Researcher: The target is an anti-sigma factor antagonist from Streptomyces: MDREAVGTADLGRLRVEVRQVGHTAVFTPSGELDHHTADVLAEPLGAAVDAGVTRLVIDCANLAFCDSTGLNVLLGARLRVEAIGGAVHLAAMRPTVARVFEITGAEAVFTLHDTLDQALQE

The starting design is a 70-residue minibinder: SKETEKMILRVLLKELKGKVSEEEFDKAAKKVDEAIAALDNGEDDAVEIFHKVANKLIFEALDADKKANQ

Modelled complex:
Amino acid sequence: MDREAVGTADLGRLRVEVRQVGHTAVFTPSGELDHHTADVLAEPLGAAVDAGVTRLVIDCANLAFCDSTGLNVLLGARLRVEAIGGAVHLAAMRPTVARVFEITGAEAVFTLHDTLDQALQE
Amino acid sequence: SKETEKMILRVLLKELKGKVSEEEFDKAAKKVDEAIAALDNGEDDAVEIFHKVANKLIFEALDADKKANQ
Repeated sequence: MDREAVGTADLGRLRVEVRQVGHTAVFTPSGELDHHTADVLAEPLGAAVDAGVTRLVIDCANLAFCDSTGLNVLLGARLRVEAIGGAVHLAAMRPTVARVFEITGAEAVFTLHDTLDQALQE
Repeated sequence: SKETEKMILRVLLKELKGKVSEEEFDKAAKKVDEAIAALDNGEDDAVEIFHKVANKLIFEALDADKKANQ
């Protein structure tokens, strides 16, 4: 993998896998979502909305960290997709990330699911 | 996007109300006002200021949360 490309401690590394499941785009971030990595998630989210995808599911099971920049990416995607009648769903958040969503008020504006399978049901 | 950032700052500040001293709350409110002004004015470093302030408030709220649960 491309780990030696990071010239600093590899603390901000993020990989995002994207797949289409029916009418739903599923994004699976692995690592840390912060200002170093924000575009790695923001760009595919934006591309999906631009392509008319109205159901975005983010599988957070491997998301180790999310700060204010990560929240901003997700809230921005929500605004864009809601403008075309869609929604952002978040699945399987680890407790540490879920707590950040709670104290910022962000959890109230997303549909949260305990598991990815639940998020993929209509 | 600056409207989302301002919303985050306002909600974080509200979360601190009653969890920190009035002095600490007023200091946080001043930092929030400065960050919002930087965002509204389109300052080159507004996004950096936003993240520094937001992350500081996040950590303060988490710290207050831990103390309340001890």

How does it sit?

Modeller: The structures and binding changes all come from a prediction model, not from measurement. On the binder's first helix, Ile8, Leu12 and Glu15 rest against the target's Leu75, Thr104 and Ile103, respectively. On its third, Ile58 meets target Ser68 and Thr104, Leu62 meets target Ile103, and Asp65 forms a salt bridge with target Arg99. This design is our first reference, the best so far, on which each candidate is built.

Researcher: Would the binder substitution A61Y tighten or loosen the grip?

Modeller: Loosen it, the prediction says. Binder Ala61, on the third helix, only grazes target Ile103. With tyrosine there is no reliable pose, perhaps because the ring lacks room.

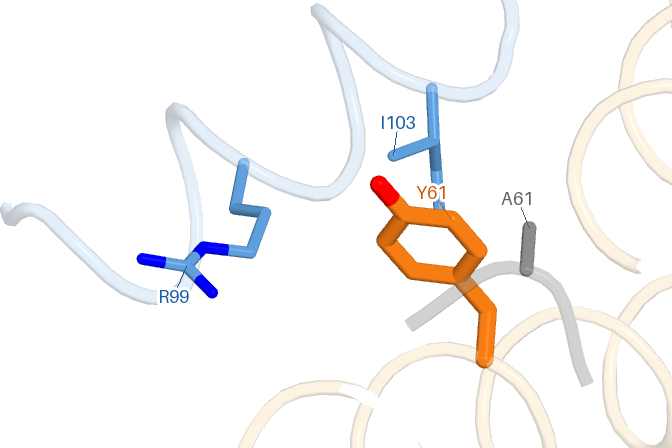
A61Y near target Arg99 and Ile103, with the old side chain gray, the new one orange and target residues blue. The close-ups each come from a single predicted structure, whose polar contacts are dashed; the text counts only contacts that most of the models share.

Researcher: Following V11K+L12Y, how does binding compare?

Modeller: It is predicted to be worse. On the binder's first helix, Val11 brushes target Thr104 and Gly105, and Leu12 leans on that threonine. The candidate has no dependable placement; either added charge or bulk could be responsible.

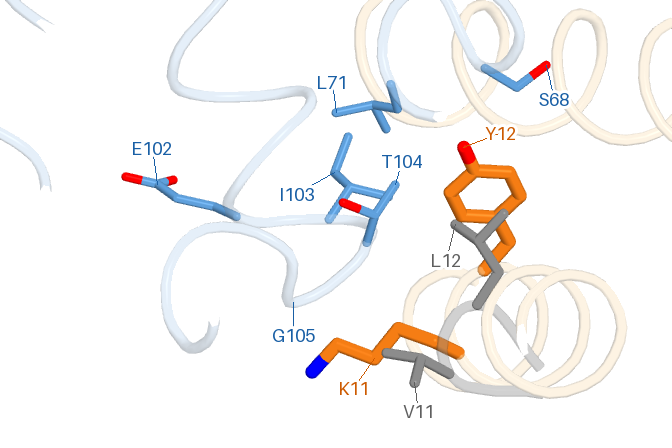
V11K+L12Y with target residues including Ile103, Thr104 and Gly105.

Researcher: Does H51Q+L62F enhance affinity?

Modeller: No, predicted affinity is diminished. On the binder's third helix, His51 has no steady contact, while Leu62 lies against target Ile103. Phenylalanine may fit there poorly, but the new pose is uncertain and neither substitution is isolated.

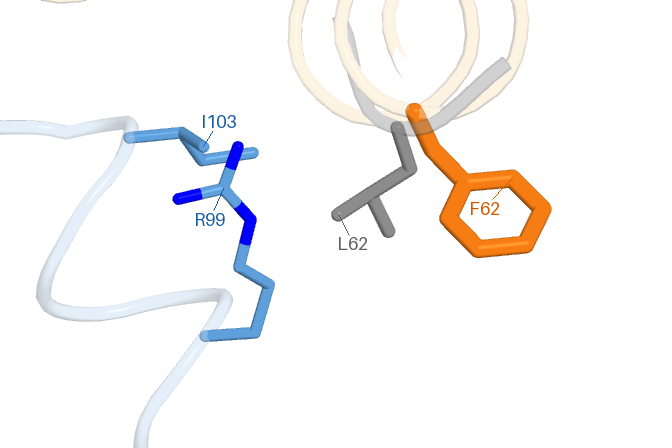
L62F laid onto the earlier pose, beside target Arg99 and Ile103.

Researcher: Were the binder to carry A54E, how would it fare?

Modeller: Likely worse than the reference. Binder Ala54, on the third helix, makes no lasting contact, yet glutamate leaves the pose in doubt. The site may suit only a small side chain.

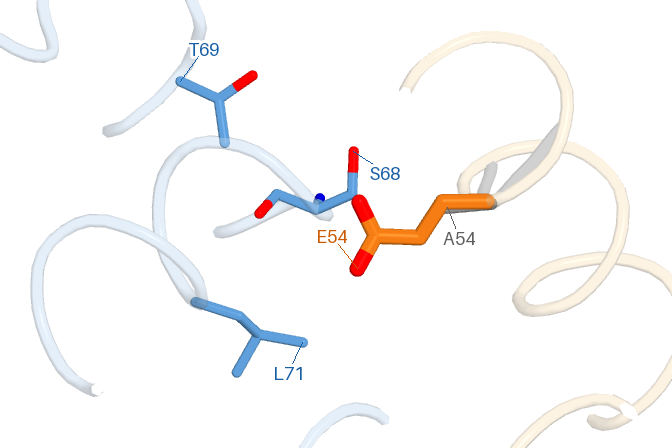
A54E laid onto the earlier pose, near target Ser68, Thr69 and Leu71.

Researcher: Would E15D strengthen or weaken the hold?

Modeller: Weaken it, as modelled. Binder Glu15 lies along target Ile103. Aspartate keeps the charge but is one carbon shorter, and no clear pose emerges, suggesting that reach matters.

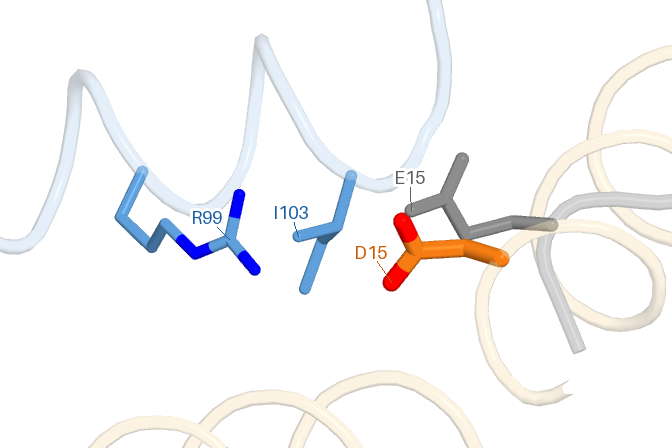
E15D beside target Arg99 and Ile103.

Researcher: How does V11L+L62A compare with the reference?

Modeller: Computed binding is worse. Leucine enlarges binder position 11 beside target Thr104 and Gly105, while alanine removes most of the side chain that meets target Ile103. Lost hydrophobic packing is plausible, but without a trustworthy pose either substitution could matter.

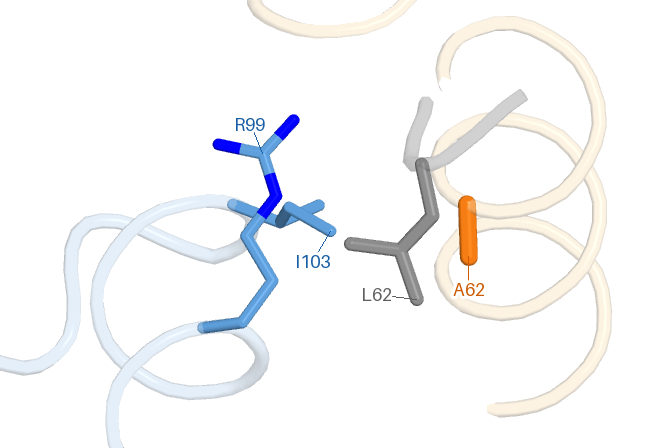
L62A beside target Arg99 and Ile103.

Researcher: Does A54K raise affinity?

Modeller: No, it is expected to fall. Replacing binder Ala54, which has no steady partner, again leaves the placement uncertain. Since both charges do poorly, size is the likelier problem.

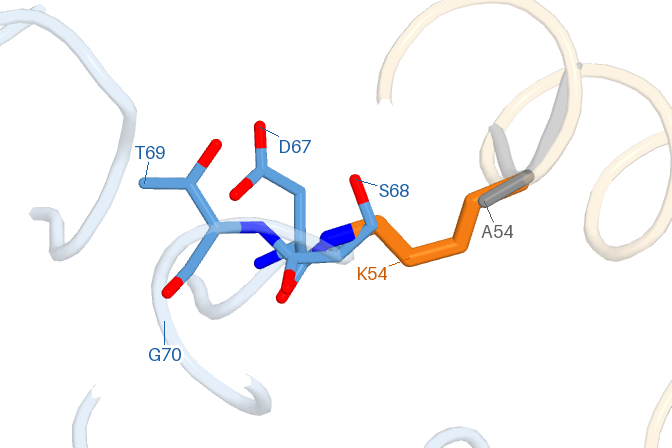
A54K laid onto the earlier pose, near target Asp67, Ser68, Thr69 and Gly70.

Researcher: How would a binder with V11L+F50N fare?

Modeller: Likely worse. Binder Val11 touches the target only lightly, and Phe50, on the third helix, has no consistent contact. The candidate cannot be placed reliably, so contacts leave the cause open.

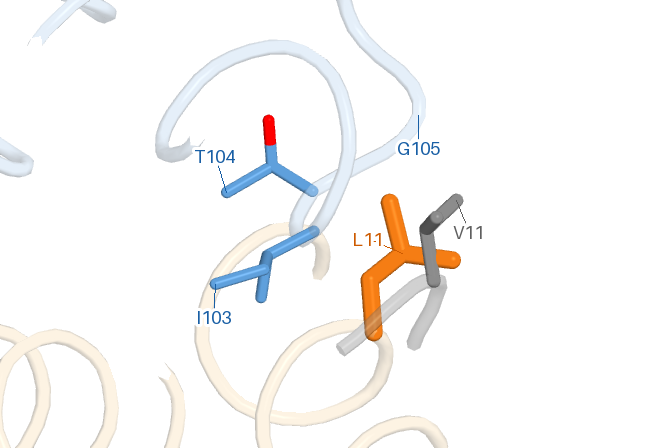
V11L beside target Ile103, Thr104 and Gly105.

Researcher: Would A28L tighten or loosen the grip?

Modeller: Tighten it, by prediction, so this becomes the reference. Neither alanine nor leucine at this second-helix position holds a target contact, but the pose shifts. Binder Ile8 gains packing against target Thr104, binder Leu12 against target Ile103, and binder Glu15 forms a salt bridge with target Arg99. Leucine may act indirectly, by adjusting how the helices sit together.

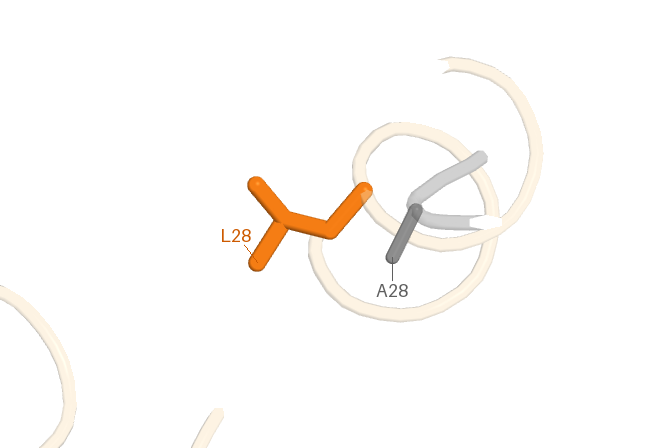
A28L, with no target residue close enough to be drawn.

Researcher: Following L12F, how does binding compare?

Modeller: It is predicted to be far worse. Binder Leu12 nestles against target Ile103 and Thr104, whereas phenylalanine yields no convincing pose. The rigid ring may not fit this arrangement.

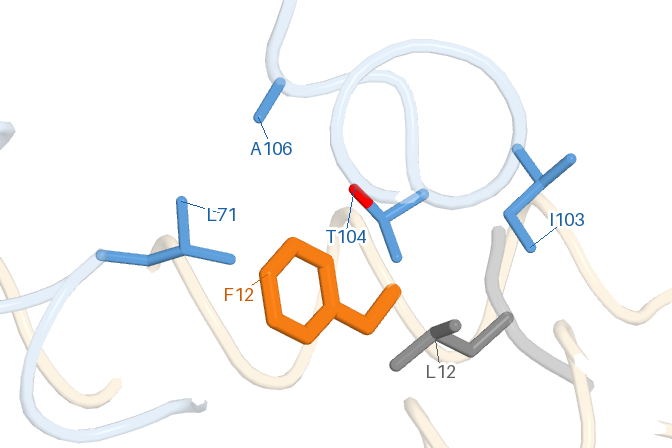
L12F among target Leu71, Ile103, Thr104 and Ala106.

Researcher: Does E5R+F50W enhance affinity?

Modeller: Yes, predicted affinity is greatly enhanced, and both substitutions join A28L in the reference. On the binder's first helix, Glu5 hardly reaches target Asn72, whereas arginine, a longer hydrogen-bond donor, bonds to it. Binder Trp50 lays its larger ring against target Ser68, where phenylalanine has no steady contact. Binder Met7 also gains packing against target Gly105. Neither substitution can take the credit alone.

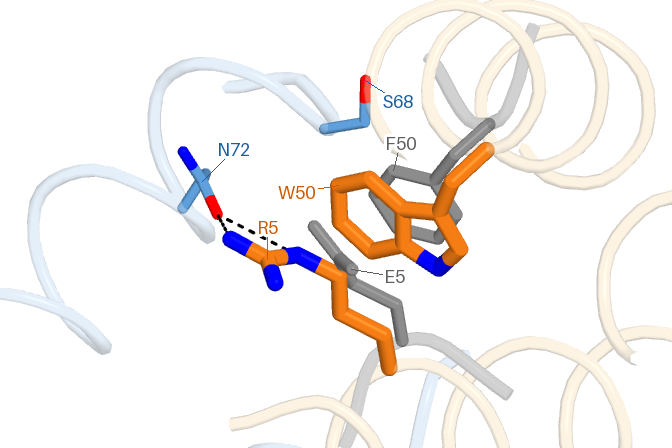
E5R+F50W with target Ser68 and Asn72.

Researcher: Were this reference to carry A54K, how would it fare?

Modeller: Likely far worse. Binder Ala54 now just brushes target Ser68, and lysine leaves no credible pose, which again suggests crowding.

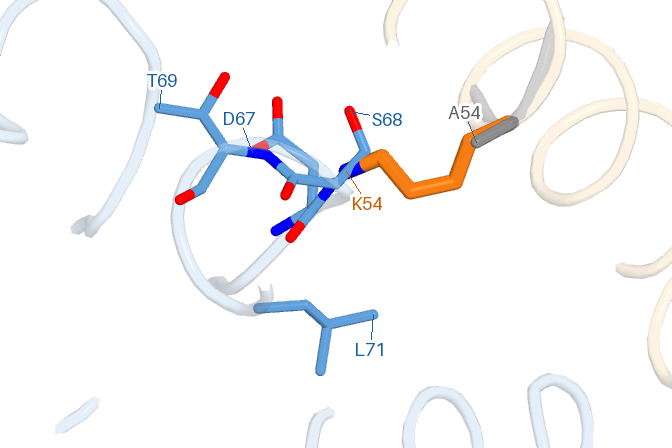
A54K laid onto the earlier pose, near target Asp67, Ser68, Thr69 and Leu71.

Researcher: Would E15A+K56E strengthen or weaken the hold?

Modeller: Weaken it, as computed. Binder position 15 trades its salt bridge to target Arg99 and packing against Ile103 for faint contact with target residues 103 to 105. Binder position 56, on the third helix, has no steady contact either way. The pose shifts: binder Thr4 leaves target Leu75 for Leu79 and Glu82, binder Arg5 leaves target Asn72 for Leu79, and binder Met7 loses target Gly105. The new contacts apparently do not repay the losses.

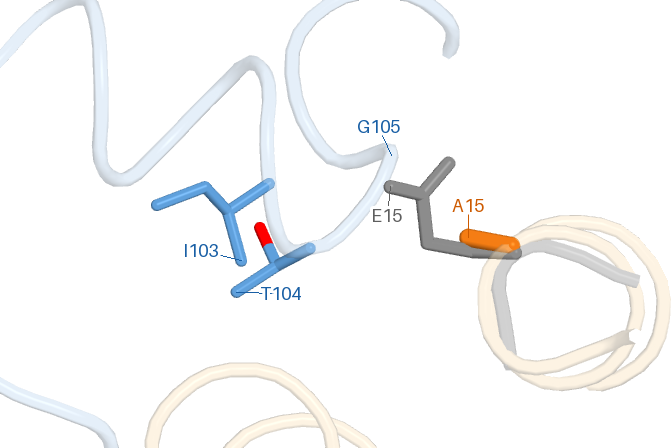
E15A near target Ile103, Thr104 and Gly105, with the old binder laid onto the new pose.

Researcher: How does L12F+E15A compare?

Modeller: It is predicted to bind comparably, so the reference stays. Binder Ala15 again lacks the salt bridge, but in a shifted pose binder Phe12 meets target Leu75, Thr104, Gly105 and Ala106. Binder Thr4 moves as before, and the binder's Arg5 and Met7 lose target Asn72 and Gly105. The shift may make room for the ring, whose packing offsets those losses, though the reference also differs from the one that received L12F alone.

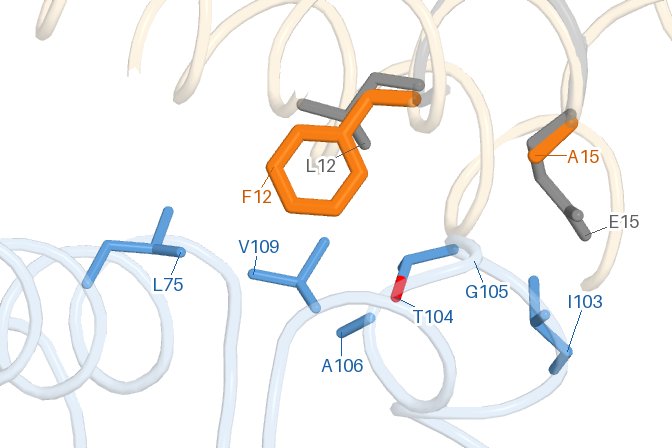
L12F+E15A near target Leu75, Ile103, Thr104, Gly105 and Ala106, with the old binder laid onto the new pose.

Researcher: Does I58Y raise affinity?

Modeller: No, modelled affinity drops sharply. Binder Ile58 fits among target Ser68, Val100 and Thr104. Tyrosine gives no reliable pose, probably because its long ring and polar hydroxyl suit that space poorly.

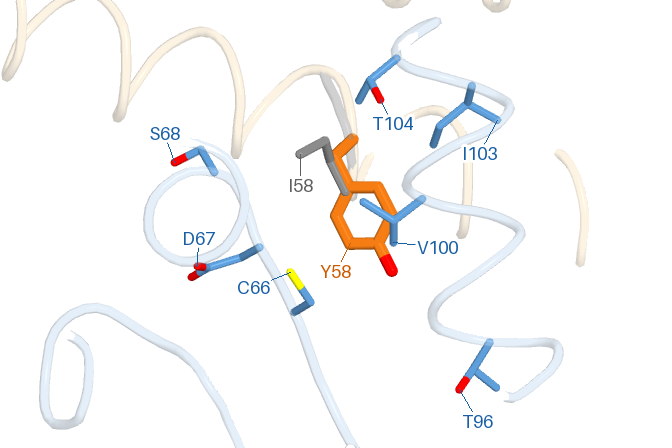
I58Y laid onto the earlier pose, with target residues including Ser68, Val100 and Thr104.

Researcher: How would the binder fare with L12F+A54K?

Modeller: Likely far worse. In the reference, binder Leu12 meets target Ile103 and Thr104, and binder Ala54 skims target Ser68; the candidate's placement is uncertain. Each substitution also does poorly alone, so added bulk at either site could explain it.

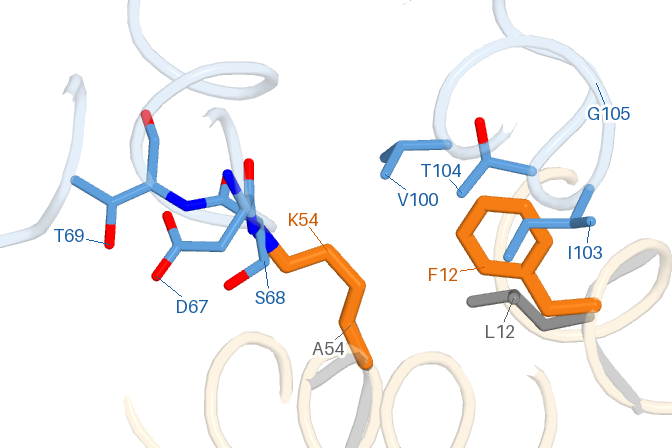
L12F+A54K laid onto the earlier pose, with target residues including Ser68, Ile103 and Thr104.

Researcher: Would R5Q+I8N tighten or loosen the grip?

Modeller: Loosen it greatly, the prediction says. Glutamine may be too short to keep binder Arg5's hydrogen bond to target Asn72, while asparagine puts a polar amide where binder Ile8 presses against target Thr104. No dependable pose emerges, and the two effects cannot be separated.

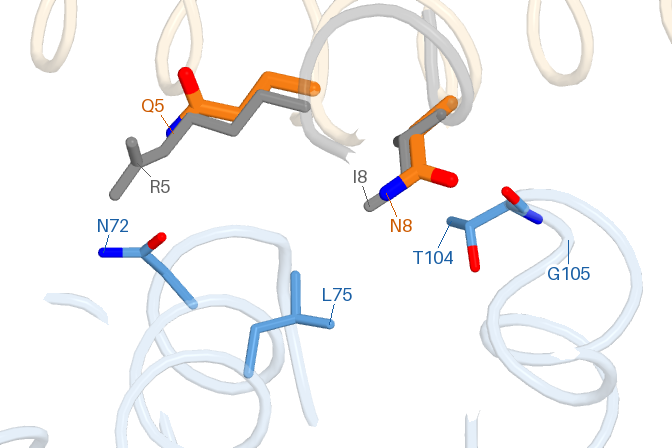
R5Q+I8N with target Asn72, Leu75, Thr104 and Gly105.

Researcher: Following I8V, how does binding compare?

Modeller: It is expected to be far worse. Binder Val8 keeps the contact with target Thr104 and adds target Leu71, while binder Asn55 replaces His51 in packing against target Ser68. Valine is only one carbon smaller, and these contacts do not explain so large a loss.

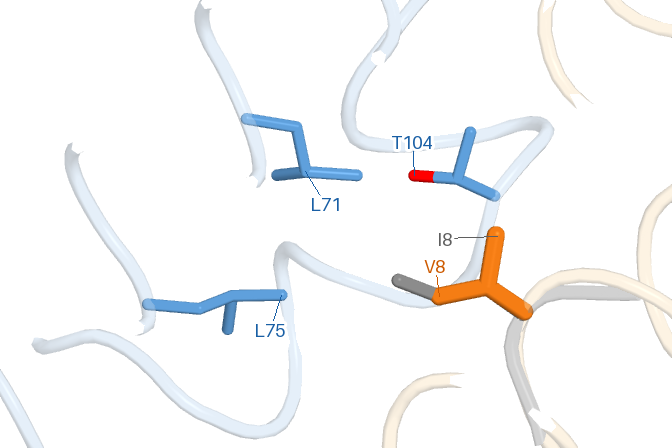
I8V beside target Leu71, Leu75 and Thr104.

Researcher: Which design is best overall?

Modeller: The one carrying E5R+A28L+F50W, which has a confidently modelled interface and is predicted to bind far better than the start: SKETRKMILRVLLKELKGKVSEEEFDKLAKKVDEAIAALDNGEDDAVEIWHKVANKLIFEALDADKKANQ

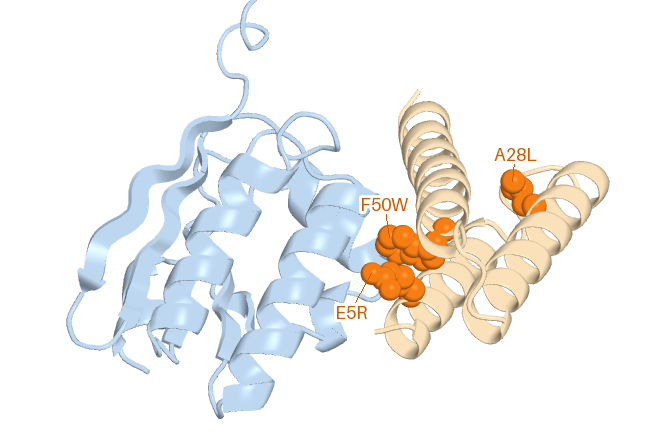
The whole final complex, with the target pale blue, the binder pale orange and the side chains of E5R+A28L+F50W as orange spheres.

Researcher: What does this target want from a binder?

Modeller: The predictions favor aliphatic side chains against target Ile103 and Thr104, supplied by binder Ile8, Val11, Leu12, Ile58 and Leu62. Beside them, the binder's acidic Glu15 and Asp65 pair with target Arg99, although binder Lys19 brings a like charge close to it.

Around target Ser68 and Asn72, they favor hydrogen-bonding side chains, here binder Arg5, His51 and Asn55, together with aromatic packing: binder Trp50 against target Ser68, and binder Phe59 against target Phe65. Arg5 and Trp50 are supported as a pair, and Asn55 and Phe59 only by their modelled contacts. Away from the interface, leucine is favored over alanine at binder position 28.

On the binder, the predictions argue against long charged residues at 54, tyrosine at 58 or 61, and shortening Ile8 or Glu15. An aromatic ring at 12 at best breaks even, in a shifted pose with alanine at 15.